User: The target is a LysR family transcriptional regulator from Klebsiella.

Target sequence: MELRQCRYFISVAKLGSISQAALELHIAQPALTRQMQKLEEDLRVTLFNRTGRGVQLTDAGSQFLVDAEILINNVTT

Starting nanobody, numbered sequentially along the chain: EVQLVESGGGLVQPGGSLRLSCTTSTSIFSDLDMGWYRQAPGKQRELVASILTDGDTDYADSMKGRFTISRDNARNTVFLEMNNLTTEDTAVYYCNAVNIISYYGLEAYWGQGTQVTVSS

Backbone model:
């Protein structure tokens, strides 16, 4: 797990939209999608609901959002 | 801060090739997501290609198969190799760098641009 993947995840989760997060992050949306898949593989958990429209967090995803924000805040201060 | 210097632009005939370079002296280059954008006269700036810190690449649909982005972290340089150019590729090409782990969440940097002109 890399810190930049945590920042990608936070942006997707908070904006509720992969396309809006990709615009703010200045990357192509397919690249952001691949990075979220890599994060889920690295953590061995599912963070996003696959059957919903837009961005929906699983219970693990909601917990990881809390943890990711704490980690990013500690590193950037 | 991060300063980006583009080079390699110029005049080329249709069907030709150019290689653009973007160089910086920053110590954080390996932490930057890099990209190339272009802007033709009277048009909006558009993404051409991106390369993330882990080497993951993506391209705008019209550039697929013709353009290749790469990076050399040892030389703090990102490249755009452009092949089979047409007059529609005429634009100013801008290098872009993004630090997503900054204190304020995201820092984006832009170069001054390099002109590419495709004309017979």

Every structure and binding outcome here comes from computation rather than experiment. Is binding lost with the binder edit Val98Trp?

Reply: Yes, predicted binding declines. Val98, in CDR3, rests against the target's His26, and with tryptophan there the binder has no reliable placement. The large indole ring may not fit where a small branched side chain does.

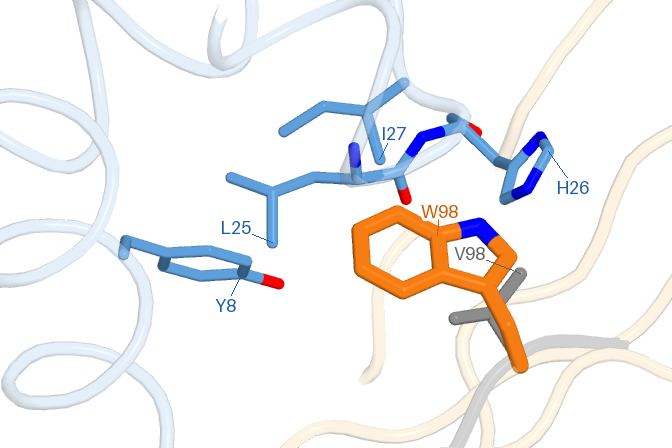
Val98Trp on the earlier pose, with the old side chain gray, the new one orange, and target Tyr8, Leu25, His26 and Ile27 blue. Here and below, any dashes link polar atoms that lie close in one sampled model; the text follows the consensus of the predictions, so the two can differ.

User: If Asp31Gly is made, does binding suffer?

Reply: No, it is predicted to hold steady. Asp31, in CDR1, has no consistent target contact, and glycine only grazes target Arg4, so this side chain seems to contribute little in the starting design, which remains the current lead.

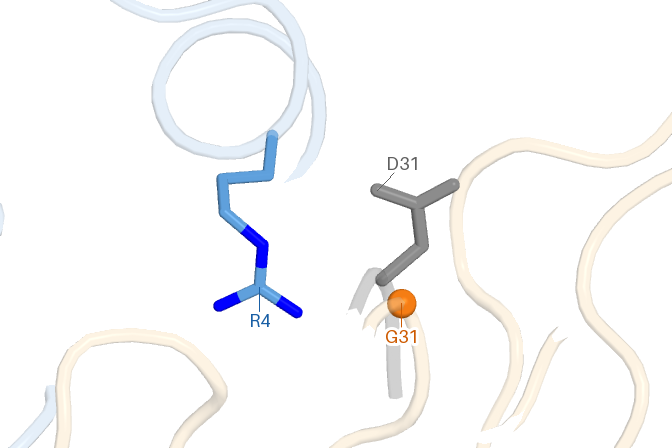
Asp31Gly beside target Arg4.

User: Does the variant with Thr53Trp and Gly105Glu bind better or worse than the current lead?

Reply: Worse, by prediction. Thr53 in CDR2 hydrogen-bonds to target Arg4, and Gly105 in CDR3 brushes target Arg7. The variant's pose is uncertain. Crowding at 53 or lost flexibility at 105 could be responsible, but the edits can't be separated.

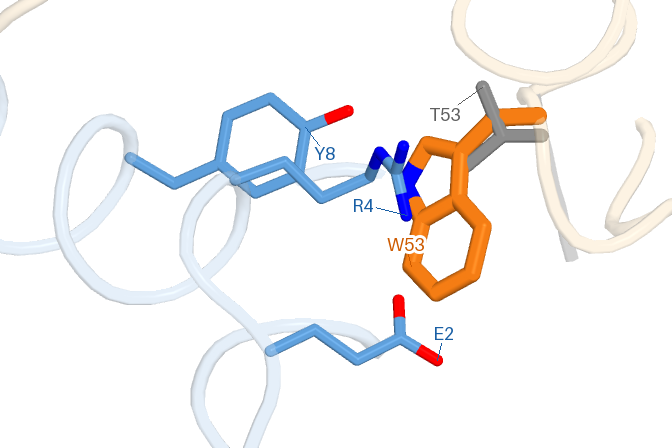
Thr53Trp on the earlier pose, near target Glu2, Arg4 and Tyr8.

User: Assess whether Thr53Asn with Val98Ile damages binding.

Reply: It does; modelled binding suffers. Both edits are chemically modest, but they alter the residues that hydrogen-bond to target Arg4 and lie against target His26. No dependable pose emerges to show which matters.

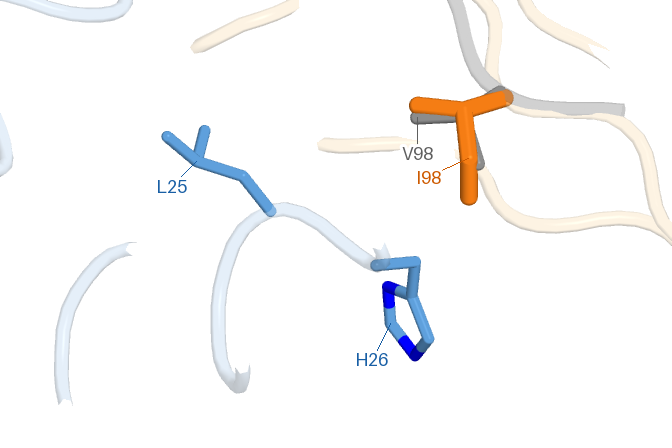
Val98Ile with target Leu25 and His26.

User: Would skipping Thr57Glu mean missing a better binder?

Reply: No, it is expected to bind about the same. This CDR2 position hydrogen-bonds to target Arg34 through its backbone both before and after the edit, which probably explains why changing the side chain matters little.

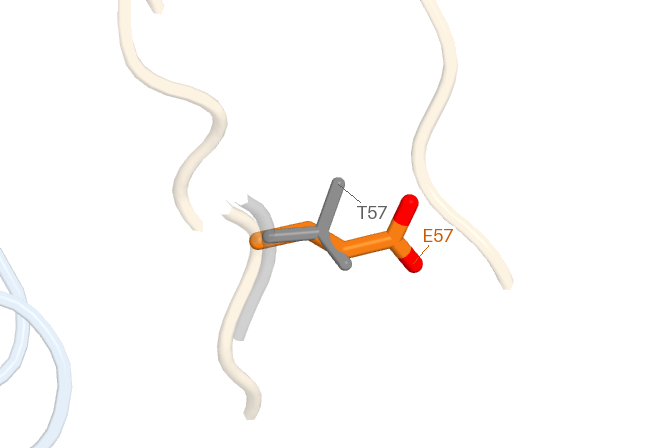
Thr57Glu, with no target residue close enough to draw.

User: With Asp33Pro, does the binder hold the target more firmly?

Reply: No, less firmly in the prediction. Asp33, in CDR1, hydrogen-bonds to target Tyr8. Proline's side chain cannot make that bond and also constrains the backbone, and either could explain why the variant has no well-defined pose.

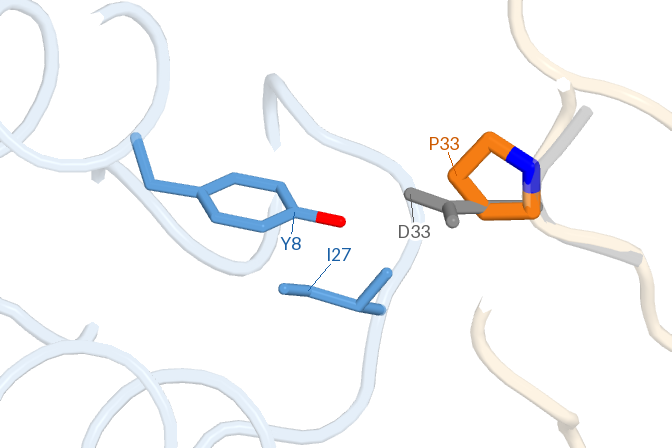
Asp33Pro on the earlier pose, near target Tyr8 and Ile27.

User: Is binding lost with Ser30Thr and Ser102Phe?

Reply: Yes, computed binding declines. Ser30 in CDR1 makes no lasting contact, and Ser102 in CDR3 only skims target Arg7 and Thr76. The variant can't be placed with confidence, and these faint contacts don't explain why.

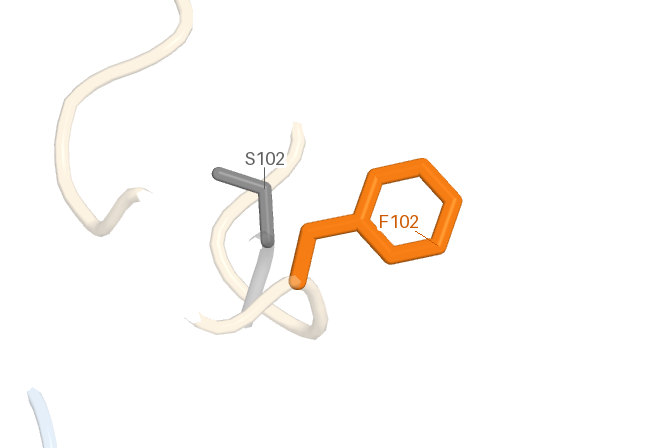
Ser102Phe, with no target residue within drawing range.

User: If Asp58Arg and Gly105Thr are made, does binding suffer?

Reply: Yes, it is predicted to suffer. Asp58 in CDR2 sits against target Ala28 and Pro30, while Gly105 lightly touches target Arg7. The variant's placement is unclear. An arginine near target Arg34 might be repelled, though replacing the glycine could also be costly.

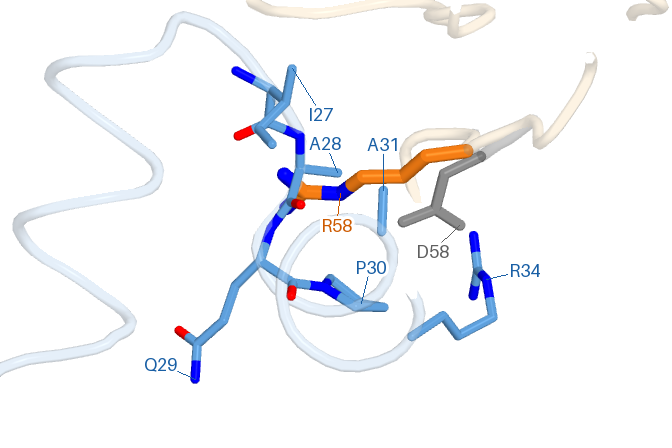
Asp58Arg on the earlier pose, near target Ala28, Pro30 and Arg34.

User: Does the Asp33Phe variant bind better or worse than the current lead?

Reply: Worse, as modelled. Phenylalanine adds bulk and has no polar group to take over aspartate's hydrogen bond to target Tyr8, and no convincing pose results. Together with proline, this suggests that the position needs a hydrogen-bonding side chain.

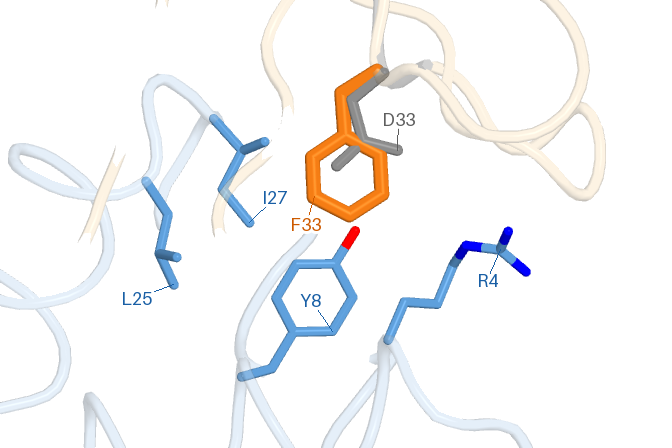
Asp33Phe on the earlier pose, among target Arg4, Tyr8, Leu25 and Ile27.

User: Assess whether Ser30Ala damages binding.

Reply: It doesn't; predicted binding is stable. Neither serine nor alanine engages the target steadily here, so the hydroxyl appears dispensable.

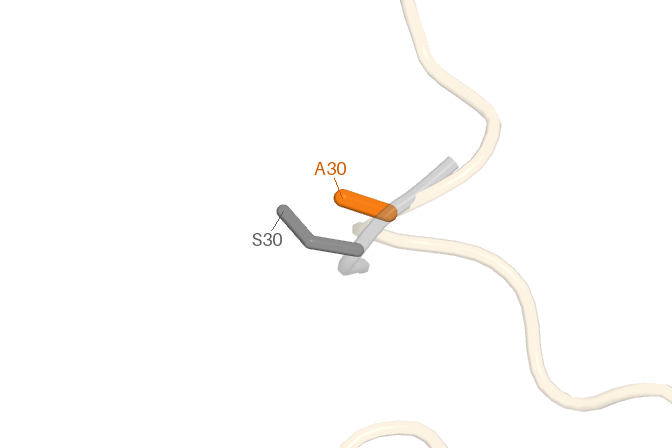
Ser30Ala, with no target residue near enough to show.

User: Would leaving out Thr53Val mean missing a better binder?

Reply: No, computed binding is about the same. Valine keeps threonine's shape but replaces its hydroxyl with a methyl, so the hydrogen bond to target Arg4 becomes a packing contact. The binder's Asp33 gains a salt bridge to that arginine, perhaps compensating. The starting design is still the current lead.

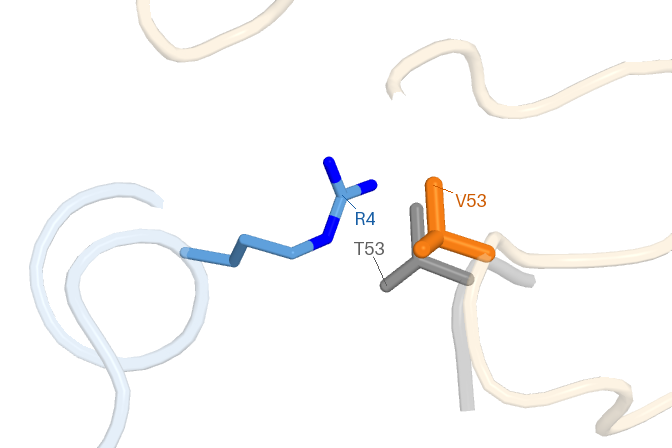
Thr53Val beside target Arg4.

User: With Asp33Asn and Ile101Leu, does the binder hold on more firmly?

Reply: Yes, far more firmly by prediction, and this variant becomes the current lead. Asn33 keeps the hydrogen bond to target Tyr8 while shedding the negative charge. In CDR3, Ile101 only grazes target Leu3, Arg7, Ile72 and Thr76, whereas leucine settles against target Leu3 and Arg4. That arginine also gains a hydrogen bond to the backbone of binder Asp31 and loses the one to binder Thr53.

Leucine branches farther from the backbone, which may suit this helix surface better, but neither edit can be credited alone.

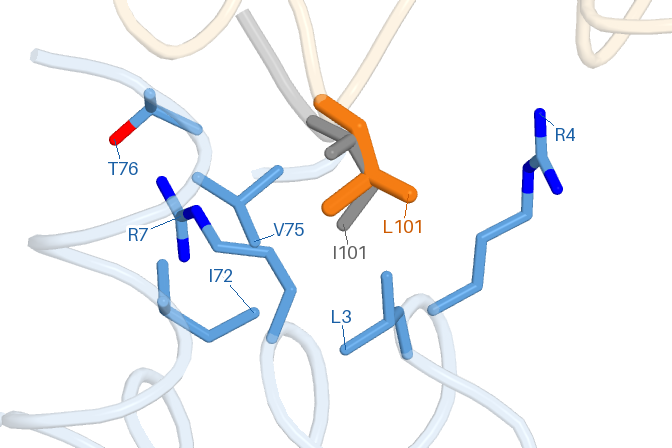
Ile101Leu among target Leu3, Arg4, Arg7, Ile72 and Thr76.

User: Is binding lost with Asn33Met and Asp58Glu?

Reply: Yes, predicted binding falls sharply, leaving no trustworthy pose. Methionine is a poor substitute for Asn33 as a hydrogen-bond partner of target Tyr8. In the current lead, Asp58 lies against target Ala28 and Pro30 and forms a salt bridge with target Arg34. Glutamate keeps the charge but may reach too far. Either edit could account for the drop.

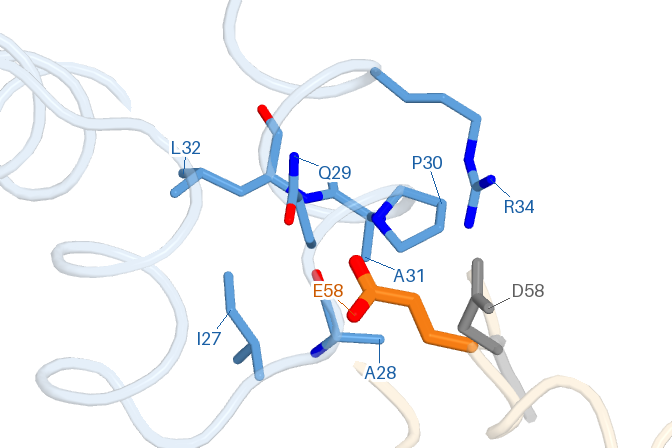
Asp58Glu on the earlier pose, near target Ala28, Pro30 and Arg34.

User: If Asp56Val and Ile100Phe are made, does binding suffer?

Reply: Yes, it is expected to suffer badly. Asp56 in CDR2 forms a salt bridge with target Arg34, which valine cannot do. Ile100 in CDR3 nestles against target Arg4, Arg7 and Tyr8, where an aromatic ring may be too large. With the variant's pose unresolved, both explanations remain open.

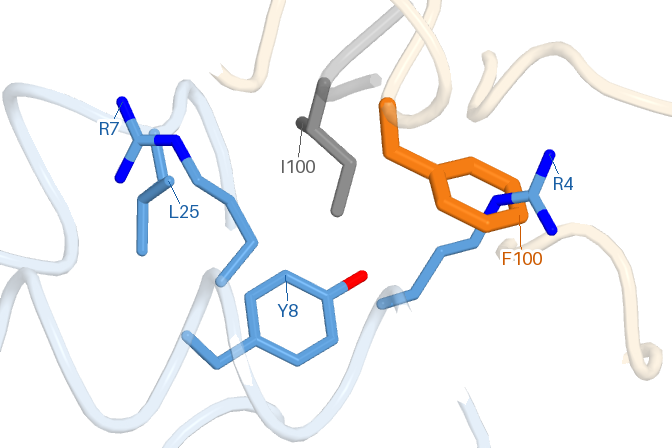
Ile100Phe on the earlier pose, among target Arg4, Arg7, Tyr8 and Leu25.

User: Does the variant with Tyr103Pro and Leu106Ile bind better or worse than the current lead?

Reply: Better, in the prediction, so both CDR3 edits join the current lead. Tyr103 leans on target Thr77, while proline meets neighbouring Thr76. Leu106 contacts target Leu25, and isoleucine extends that packing to target Arg7 and Glu24. The binder's Ile100 also picks up a backbone hydrogen bond to target Arg7 and packing with Leu25. Proline may stiffen the loop and isoleucine may fit more snugly, but their separate shares are unknown.

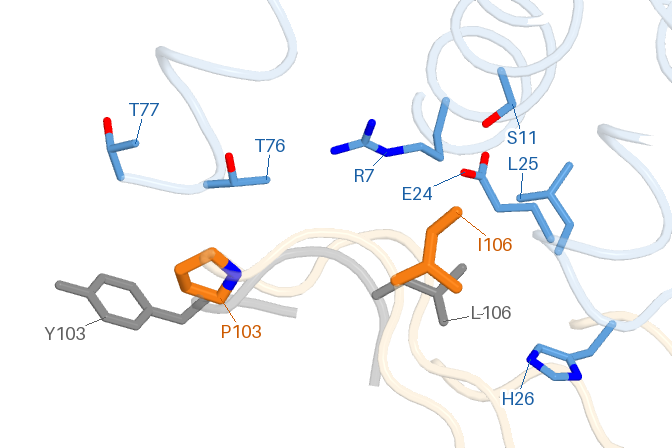
Leu106Ile and Tyr103Pro with target Arg7, Glu24, Leu25, Thr76 and Thr77.

User: Assess whether Ile100Val damages binding.

Reply: It doesn't; modelled binding improves, making this the current lead. Valine, one carbon smaller, gives up contact with target Leu25 but keeps the packing against target Arg4, Arg7 and Tyr8 and the backbone hydrogen bond to Arg7. The binder's Asp56 gains a hydrogen bond to target Gln35, so the smaller side chain may let the whole binder seat better.

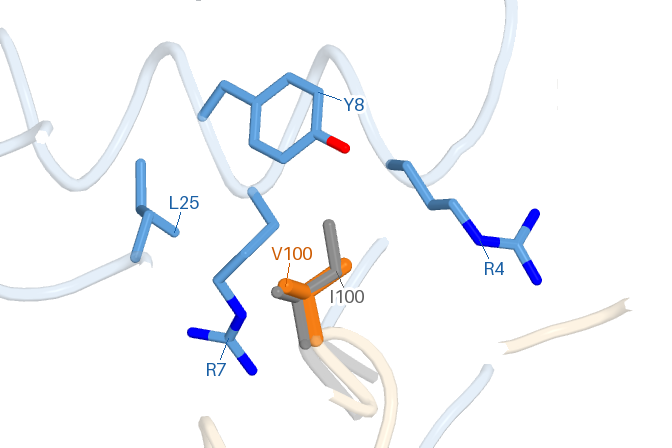
Ile100Val with target Arg4, Arg7, Tyr8 and Leu25.

User: Would passing over Asp54Asn with Ile106Tyr mean missing a better binder?

Reply: No, predicted binding is far worse. Asp54 in CDR2 sits near the like-charged target Glu2, but it hydrogen-bonds to target Gln35 and forms a salt bridge with target Lys38. Asparagine holds no steady contact. Where Ile106 lies against target Arg7, Glu24 and Leu25, tyrosine appears in a shifted pose, packing against target Gln56 and Leu57. It hydrogen-bonds to the Leu57 backbone and pairs backbone to backbone with target Ala13.

Binder Leu52 also loses its contact with target Gln35, and binder Asp56 and Thr57 lose their bonds to target Arg34. The new contacts apparently can't replace CDR2's grip, whichever edit drives the shift.

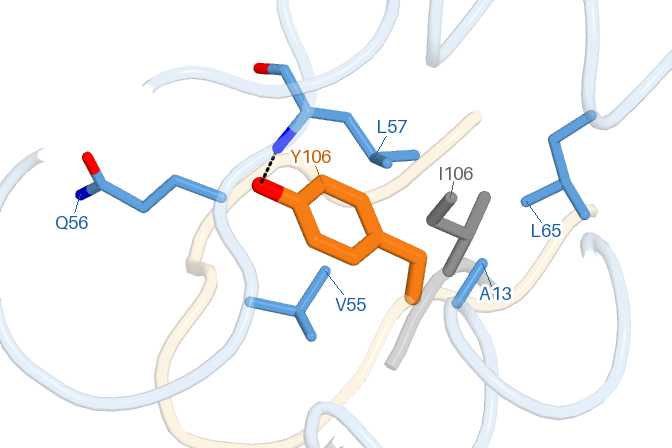
Ile106Tyr, with the old binder laid onto the new pose, near target Ala13, Gln56 and Leu57.

User: With Val100Ile and Leu101Ile, does the binder hold on more firmly?

Reply: No, less firmly, as computed. Ile100 keeps valine's contacts and regains target Leu25, and Ile101 meets target Leu3 and Arg4 as leucine does, but binder Asp56 loses its hydrogen bond to target Gln35. This mirrors Ile100Val and fits a preference for valine at 100, though Leu101Ile may contribute too.

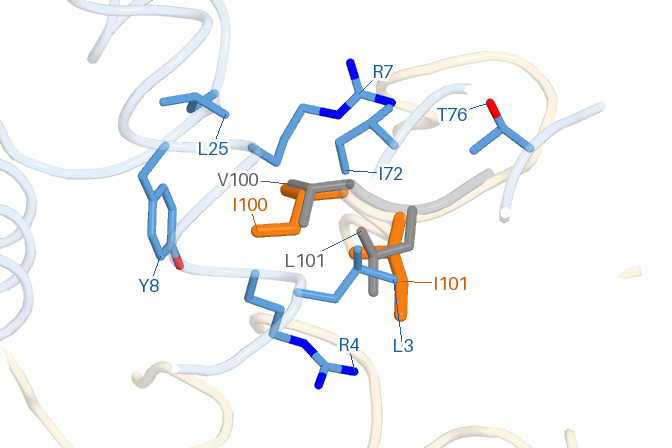
Val100Ile and Leu101Ile with target Leu3, Arg4, Arg7, Tyr8 and Leu25.

User: Which design is best overall?

Reply: The one carrying Asp33Asn, Ile100Val, Ile101Leu, Tyr103Pro and Leu106Ile. It is predicted to bind far better than the start, with moderate confidence in its modelled interface.

Its sequence: EVQLVESGGGLVQPGGSLRLSCTTSTSIFSDLNMGWYRQAPGKQRELVASILTDGDTDYADSMKGRFTISRDNARNTVFLEMNNLTTEDTAVYYCNAVNVLSPYGIEAYWGQGTQVTVSS

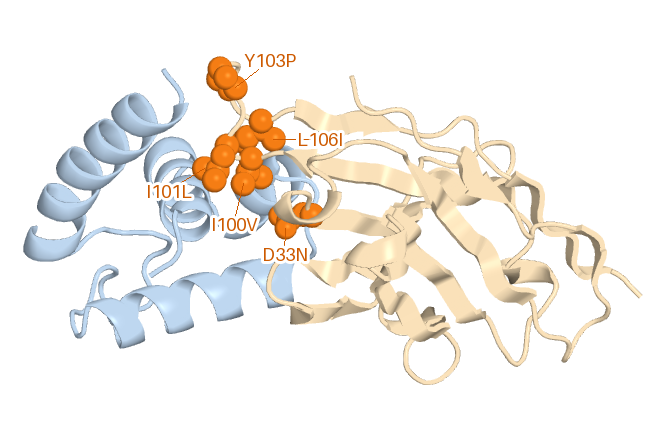
The whole final complex, with the target pale blue, the binder pale orange and the side chains that differ from the start as orange spheres.

User: What does this target want from a binder?

Reply: The predictions favor compact aliphatic side chains in CDR3: Val100 against target Arg4, Arg7 and Tyr8, Leu101 against target Leu3 and Arg4, Ile106 against target Arg7, Glu24 and Leu25, and Val98 against target His26. Leu101, Ile106 and the loop's Pro103 arrive only in paired edits, so their individual value is less certain. At binder position 33, a small polar residue that hydrogen-bonds to target Tyr8 is favored.

In CDR2, the predictions favor keeping aspartates at 54, 56 and 58 opposite target Lys38 and Arg34, with binder Leu52 against target Ile27 and Gln35. In the starting design, binder positions 30, 31, 53 and 57 tolerate alanine, glycine, valine and glutamate respectively, without gain.

The predictions argue against tryptophan at 98 and proline or phenylalanine at 33. More tentatively, since the evidence comes from paired edits, they disfavor replacing the CDR2 aspartates or Gly105, and putting aromatic rings at binder positions 53, 100, 102 or 106.